Client: My target is a resolvase/invertase-type recombinase catalytic domain-containing protein from Pseudomonadota: MLKVVLDKKGEQMAAAQDSIGVVVLEPNKQLLDKLCASSERVWGQHEVLPRQTGKELALAAENLNVGLVVVRSSFQRSSALVQSTLLDLYAAGTQILVVQDTPFRVSESAWATVAGIHFLSDRATDDQLHDVLTMALVRHCMPQLNKLI

My starting minibinder is: SIYERIVEEARDLYDENDADEVDMLLVKEDPKTGELSLKTFRIKKGEISEELVKRILKENPGYIVALLSVKPKDPSKPEELVIINLAPALNQ

Predicted starting complex, target first:
């Protein structure tokens, strides 16, 4: 279970009342199930929501409080709807994890310096995935860490 | 004190999960880039104390978050996590 301990000098406890979604967006069912299982291990207090299409992501973004989106780089790059939805979610404070299954582009180097956007090789170990999910969770729970841009 | 609080939370994790070890992850933010980095200390139940925690935190200044983590024995269950904001107590 997740517990957040804040300084009692006026910081409110995070999230006791909040229903926070973790959207795993992946059209391939086997990979979707795998990414969901990893996400549940770290973000297990939150509701992990398997989605397969950009339309489903957009609906989740409109109807739910989304704390994290997990998406492959090839799918994100291929869909203008996914791209625009991720930008809206990022502006609202959502953490974004991009699983790189395509070569890293120069245009993406600026994104690599953006707080709240995380990149991970699709060849990453389970431990590396765990660490990135943990860092995303810390940024989600500690909003002061999310103010860099 | 923040050291006492960390020990209290760790002891709850050992007991609630019947665990011999808790991971304490210290989180630091690079002030130039905003990148987070982790430094992990694996602490056995018999080793935990305010003195140990105080030594670890004093030897590692500039970390702003401590995360206490225990992996359940059943790997299908999520981790038990406690996130502790250190910044009000330590970063002066």
């Amino acid at each position: 279970m997740l517990k957040v301990v804040l300084d009692k000098k006026g910081e409110q406890m995070a999230a006791a009342q909040d229903s926070i979604g973790v959207v795993v967006l992946e059209p391939n069912k086997q990979l979707l199930d795998k990414l969901c299982a990893s996400s549940e291990r770290v973000w297990g207090q939150h509701e992990v929501l398997p989605r397969q299409t950009g339309k489903e992501l957009a609906l989740a973004a409109e109807n739910l409080n989304v704390g994290l989106v997990v998406v492959r780089s090839s799918f994100q790059r291929s869909s203008a709807l996914v791209q625009s939805t991720l930008l809206d979610l990022y502006a609202a404070g959502t953490q974004i994890l991009v699983v790189q299954d395509t070569p890293f582009r120069v245009s993406e180097s600026a994104w690599a310096t953006v707080a709240g956007i995380h990149f991970l090789s699709d060849r990453a170990t389970d431990d590396q995935l765990h660490d990135v999910l943990t860092m995303a969770l810390v940024r989600h729970c500690m909003p002061q860490l999310n103010k860099l841009i | 004190s923040i050291y006492e609080r960390i020990v209290e939370e760790a002891r709850d994790l050992y007991d609630e999960n019947d665990a011999d070890e808790v991971d304490m992850l210290l989180v630091k933010e690079d002030p130039k880039t905003g990148e987070l980095s982790l430094k992990t200390f694996r602490i056995k139940k018999g080793e935990i104390s305010e003195e140990l925690v105080k030594r670890i935190l004093k030897e590692n200044p500039g970390y702003i978050v401590a995360l206490l983590s225990v992996k359940p024995k059943d790997p299908s269950k999520p981790e038990e996590l406690v996130i502790i904001n250190l910044a009000p107590a330590l970063n002066q």

Consultant: Every structure and outcome here is computed, and none comes from a binding measurement.

Client: What does p.Ile64Val/p.Leu81Ile do to binding?

Consultant: It is predicted to strengthen binding, making this variant the current lead. Binder strand residue 81 keeps its backbone hydrogen bonds to target Met1 and Lys3 and its packing against Leu2. It now also reaches target Leu137, as does binder Ile83, while Val64 only grazes target Leu145. The added hydrophobic packing may explain the gain, though neither mutation is tested alone.

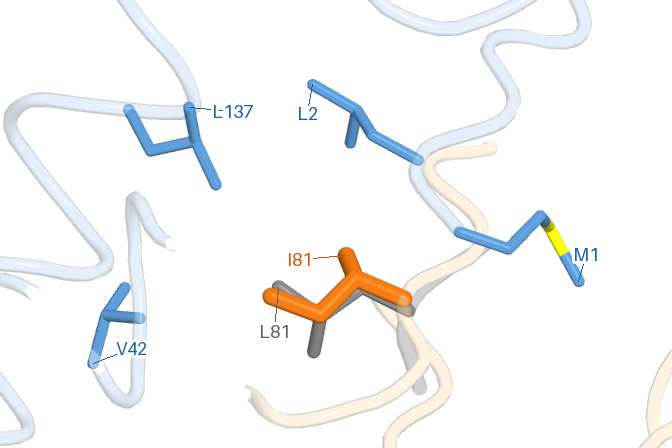
Binder p.Leu81Ile near target Met1, Leu2, Val42 and Leu137, with the old side chain gray, the new one orange and target residues blue. These views use one predicted model apiece and draw its polar contacts as dashes; the text follows the consensus of the predictions, so the two can differ.

Client: Does p.Val27Ala/p.Ile83Met weaken predicted binding?

Consultant: Yes, greatly, and no reliable pose emerges. In the current lead, binder Val27 rests on target Val138, and Ile83 sits among target Leu2, Leu137, Cys141 and Met142. Either a smaller alanine or a flexible methionine could loosen that hydrophobic fit.

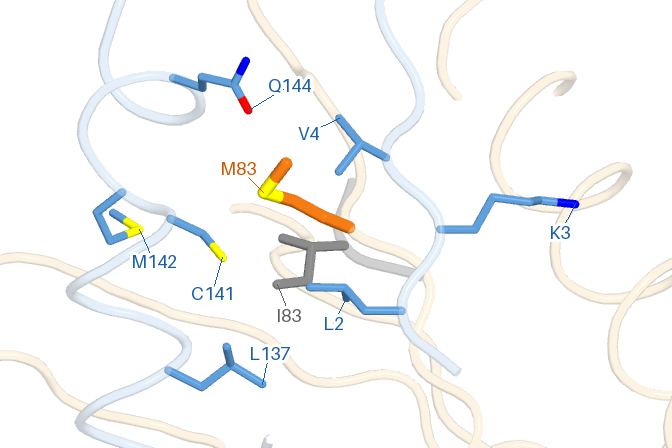
Binder p.Ile83Met near target Leu2, Leu137, Cys141 and Met142.

Client: Is p.Ile81Tyr/p.Val82Glu/p.Ile83Asp worth synthesizing if I want tighter predicted binding?

Consultant: No, it is expected to bind far worse, and its placement is uncertain. These mutations put a bulky ring and two acids into the binder strand that pairs with the target's first residues. Burying aspartate at the hydrophobic Ile83 site would be costly, but the effects cannot be separated.

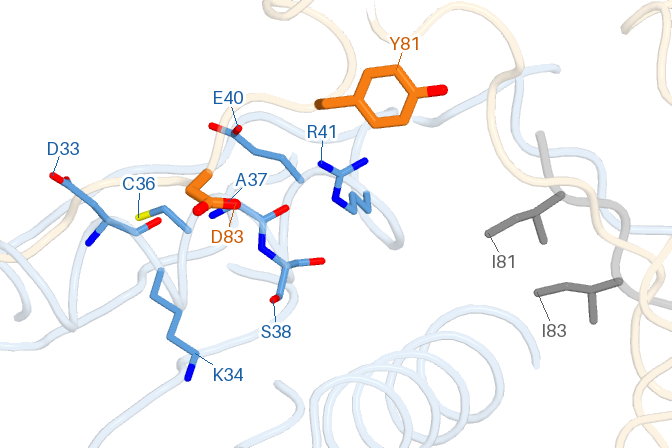
Binder p.Ile83Asp and p.Ile81Tyr, with the variant overlaid on the earlier pose and target Asp33, Lys34, Cys36, Glu40 and Arg41 drawn.

Client: What does p.Glu9Ala do to binding?

Consultant: It weakens predicted binding. Glu9, on the binder's first helix, packs against target Lys3 and forms a salt bridge with it. Alanine makes no lasting contact, and binder Arg5 also loses its hold on target Val5. The acid probably helps offset the like charges of binder Arg5 and target Lys3.

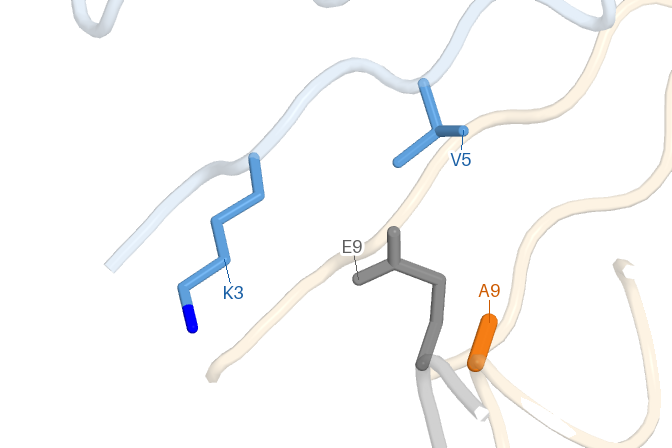
Binder p.Glu9Ala near target Lys3 and Val5.

Client: Is p.Ser76Glu/p.Ile81Val predicted to weaken binding?

Consultant: Yes, it is. Binder loop position 76 has no steady target contact either way. Val81 loses the isoleucine's packing and backbone bonds, although binder Leu38 gains contact with target Thr134. Valine may be too short to anchor the strand.

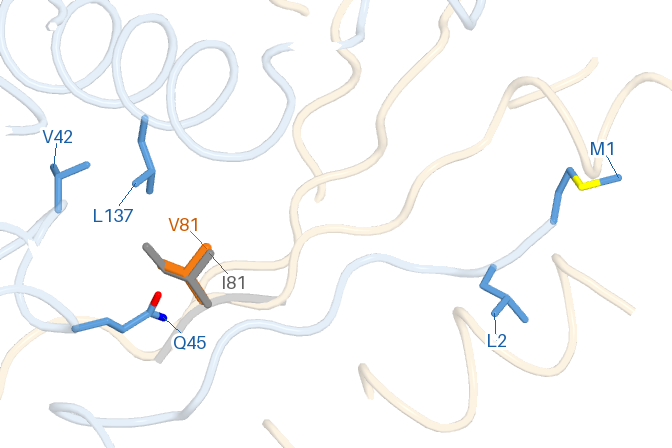
Binder p.Ile81Val near target Met1, Leu2, Val42 and Leu137.

Client: Is p.Leu36Ile worth making, going by its predicted binding?

Consultant: No, predicted binding is far worse, with no dependable pose. Binder strand residue Leu36 lies against Met135 and Arg139 on a target helix. Isoleucine is equally large but branches closer to the backbone, so shape seems to matter here.

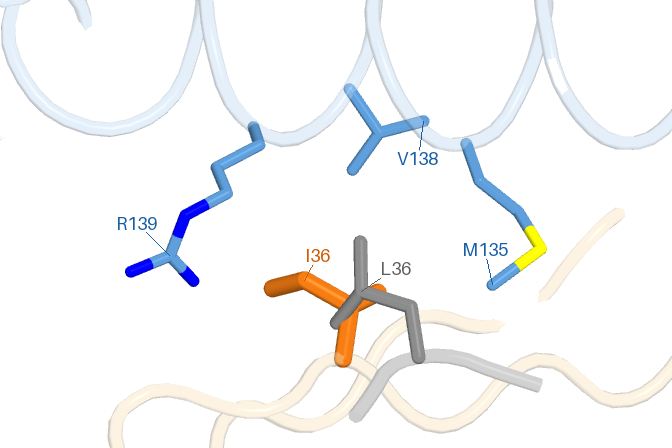
Binder p.Leu36Ile near target Met135, Val138 and Arg139.

Client: What does p.Ile81Lys do to binding?

Consultant: It sharply weakens modelled binding and shifts the pose. Lysine reaches target Val42 and keeps Leu137 and the backbone bond to Lys3, but loses Leu2 and the bond to Met1. Other binder contacts are reshuffled too. A charge probably suits this hydrophobic patch poorly.

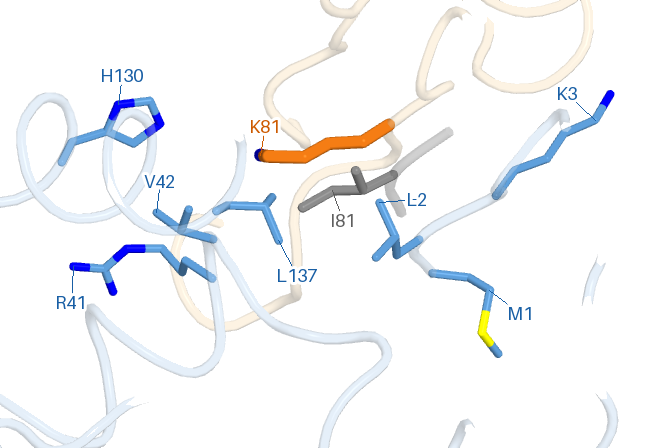
Binder p.Ile81Lys near target Met1, Leu2, Lys3, Val42 and Leu137.

Client: Does p.Glu79Gln/p.Pro88Gly weaken computed binding?

Consultant: Yes, severely, leaving no trustworthy pose. Binder loop residue Glu79 hydrogen-bonds to target His130 and, backbone to backbone, to Arg41. Binder Pro88 lies by target Asp7. Removing the charge or adding glycine's flexibility could be responsible.

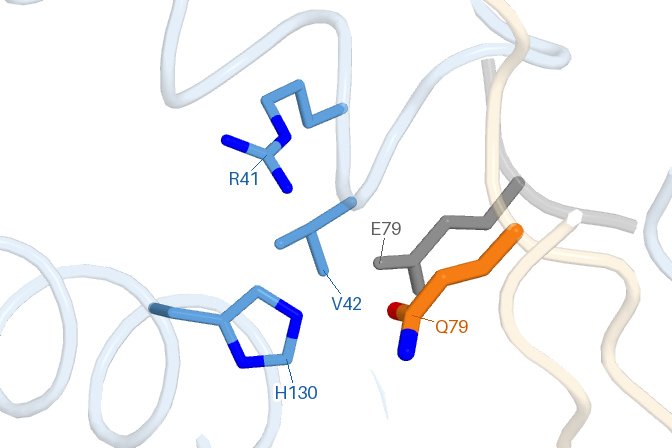
Binder p.Glu79Gln near target Arg41, Val42 and His130.

Client: Is p.Pro75His/p.Ile81Leu worth synthesizing for tighter predicted binding?

Consultant: No, it is predicted to bind worse. Binder loop position 75 only brushes target Arg41 with either residue. Restoring Leu81 keeps the backbone bonds and target Leu2 but gives up Leu137. That again suggests isoleucine fits better, although His75 may contribute.

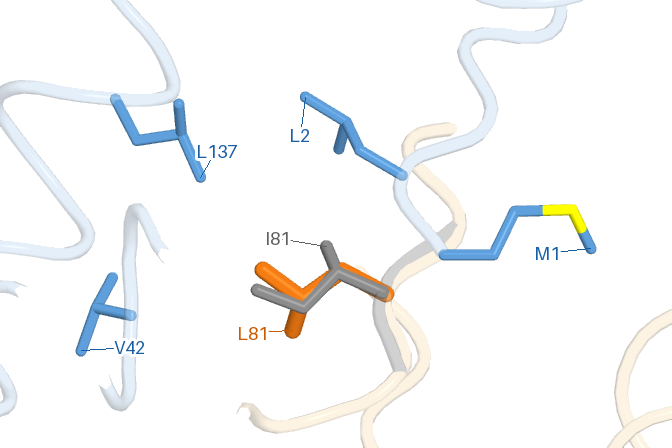
Binder p.Ile81Leu near target Met1, Leu2, Val42 and Leu137.

Client: What does p.Glu80Ser do to binding?

Consultant: It strengthens predicted binding, so it joins Val64 and Ile81 in the current lead. Binder strand residue Glu80 packs against target Met1 and hydrogen-bonds to its backbone, whereas serine makes only light contact. The contacts do not explain the gain.

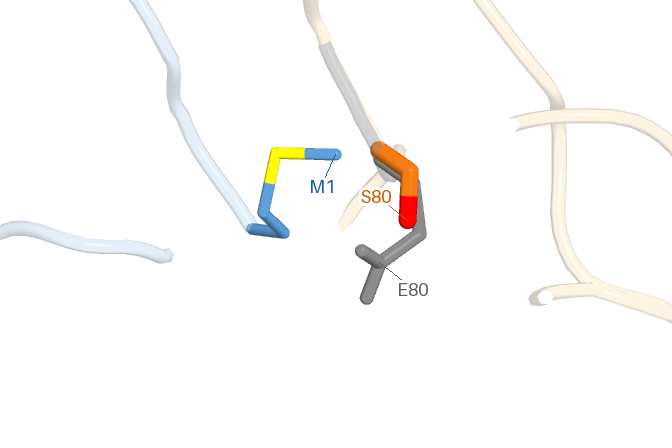
Binder p.Glu80Ser beside target Met1.

Client: Is p.Leu38Met/p.Pro78Ile expected to weaken binding?

Consultant: Yes, the computed loss is large. Binder residue 38 still meets target Asp131 and Met135, and residue 78 still meets Gly44. Binder Val65 loses target Val138, but new contacts appear elsewhere, so the cause is unclear. Proline may help by stiffening its loop.

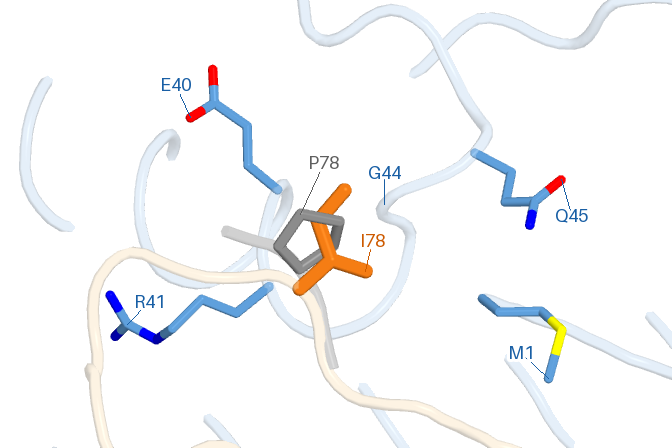
Binder p.Pro78Ile near target Glu40, Arg41, Gly44 and Gln45.

Client: Is p.Glu9Met/p.Val64Ile/p.Ile81Ala worth making if my goal is higher predicted affinity?

Consultant: No, its modelled binding is far weaker. Binder Met9 cannot form the salt bridge to target Lys3, and Ile64 has no stable contact. Ala81 keeps its backbone bonds but loses the packing against target Leu2, Val42 and Leu137. Binder Arg5 and Ile84 also slip off target Val5. These losses plausibly add up.

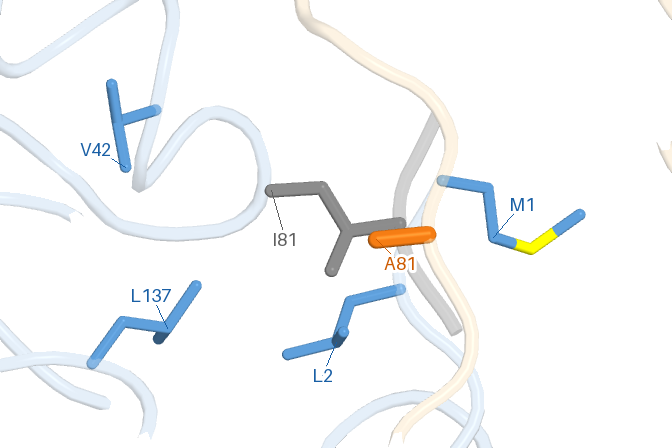
Binder p.Ile81Ala near target Met1, Leu2, Val42 and Leu137.

Client: What does p.Glu16Gln do to binding?

Consultant: Nothing notable; predicted binding holds steady, and the current lead stays. This binder helix position only skims target Met1 before and after, so its charge seems to matter little.

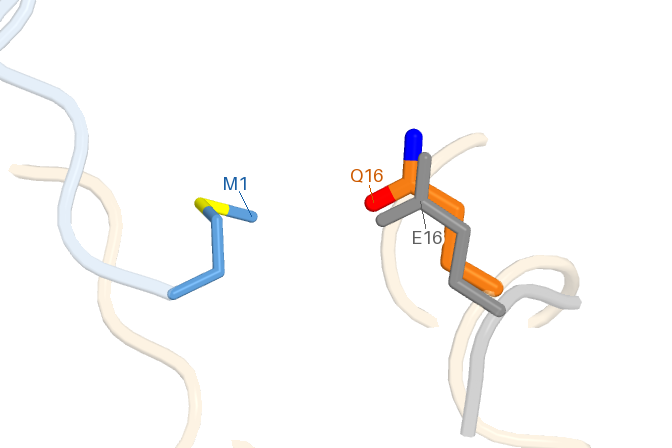
Binder p.Glu16Gln beside target Met1.

Client: Does p.Lys71Asn/p.Ile83Ser/p.Asn85Met weaken modelled binding?

Consultant: Yes, drastically, with no convincing pose. Binder Lys71 only brushes target His130, but Asn85 bonds to the backbone of target Val5 and packs against Leu6 and Met142. Small, polar Ser83 would leave the isoleucine's hydrophobic site underfilled, a plausible but unisolated cause.

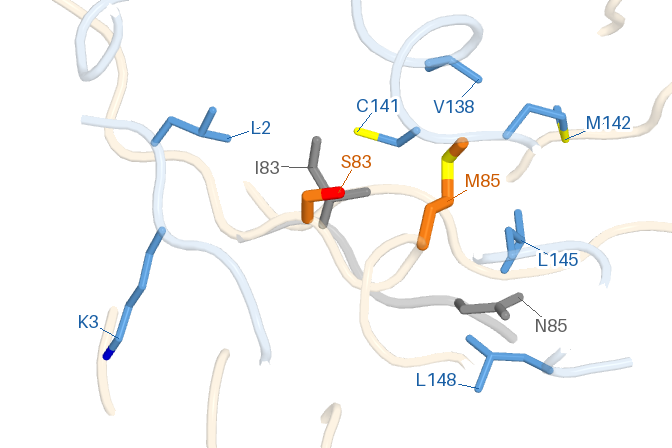
Binder p.Ile83Ser and p.Asn85Met near target Leu2, Lys3, Cys141 and Met142.

Client: Is p.Leu67Asn worth synthesizing for tighter predicted binding?

Consultant: No, it is expected to bind far worse, and no credible pose emerges. Binder strand residue Leu67 packs against target Thr134. Polar asparagine may spoil that contact or unsettle the binder's own fold.

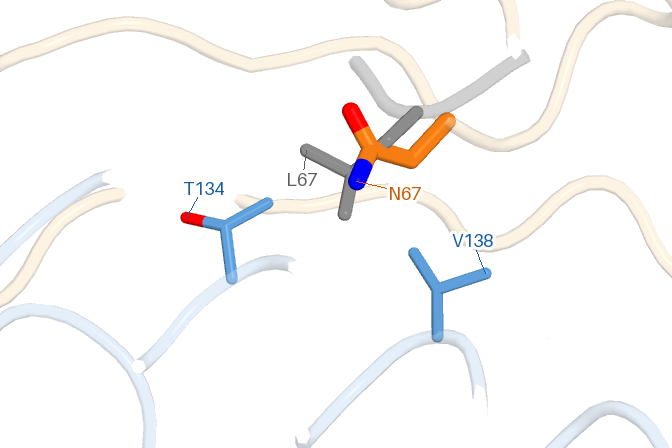
Binder p.Leu67Asn near target Thr134 and Val138.

Client: What does p.Gly34Ala/p.Leu38Asn/p.Pro88Gln do to binding?

Consultant: It is predicted to strengthen binding and becomes the current lead. Binder Ala34 keeps its backbone bond to target Arg139 and adds packing against Ala115. Asn38 hydrogen-bonds to target Asp131, where leucine only packed, and still touches Met135. Gln88 hydrogen-bonds to target Asp7, which proline merely grazed. Binder Val27 and Leu36 gain packing, while Ile81 loses target Val42. Amides suit those acidic partners, but no single mutation can take the credit.

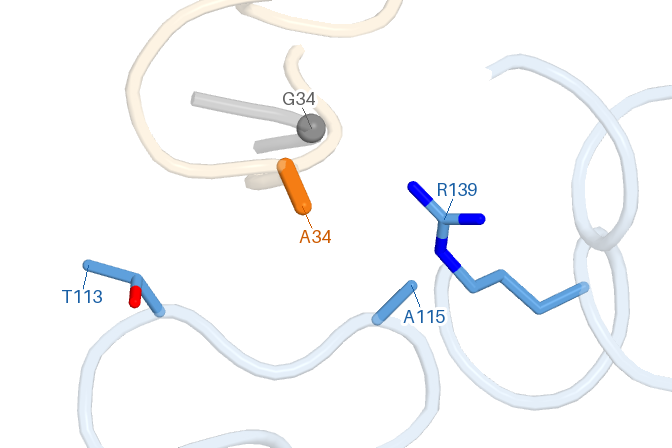
Binder p.Gly34Ala near target Thr113, Ala115 and Arg139.

Client: Which design is best overall?

Consultant: That last variant, with a confidently modelled interface and far better predicted binding than the start. It carries p.Gly34Ala/p.Leu38Asn/p.Ile64Val/p.Glu80Ser/p.Leu81Ile/p.Pro88Gln: SIYERIVEEARDLYDENDADEVDMLLVKEDPKTAELSNKTFRIKKGEISEELVKRILKENPGYVVALLSVKPKDPSKPESIVIINLAQALNQ

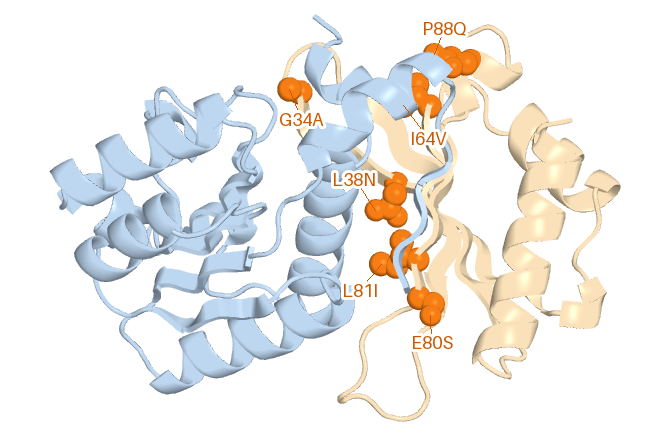
The whole final complex, with the target pale blue, the binder pale orange and side chains that differ from the start as orange spheres.

Client: What does this target want from a binder?

Consultant: The predictions favor a strand, binder residues 81 to 85, paired through its backbone with target Met1, Lys3 and Val5. Isoleucines at 81 and 83 fill the hydrophobic patch around target Leu2 and Leu137, while binder Val27, Leu36 and Leu67 cover the helix from target Thr134 to Arg139.

Around that core, they favor binder Glu9 opposite target Lys3 and serine over glutamate at 80. The best design also keeps salt-bridging Glu29 by target Arg139 and Glu79 by His130. Its Ala34 and its amides at 38 and 88, facing target Asp131 and Asp7, are supported only as a group.

They argue against a charged or shortened side chain at binder position 81, isoleucine at 36, asparagine at 67 and losing the acid at 9. Replacing Ile83 also looks risky, though every such variant carries other mutations.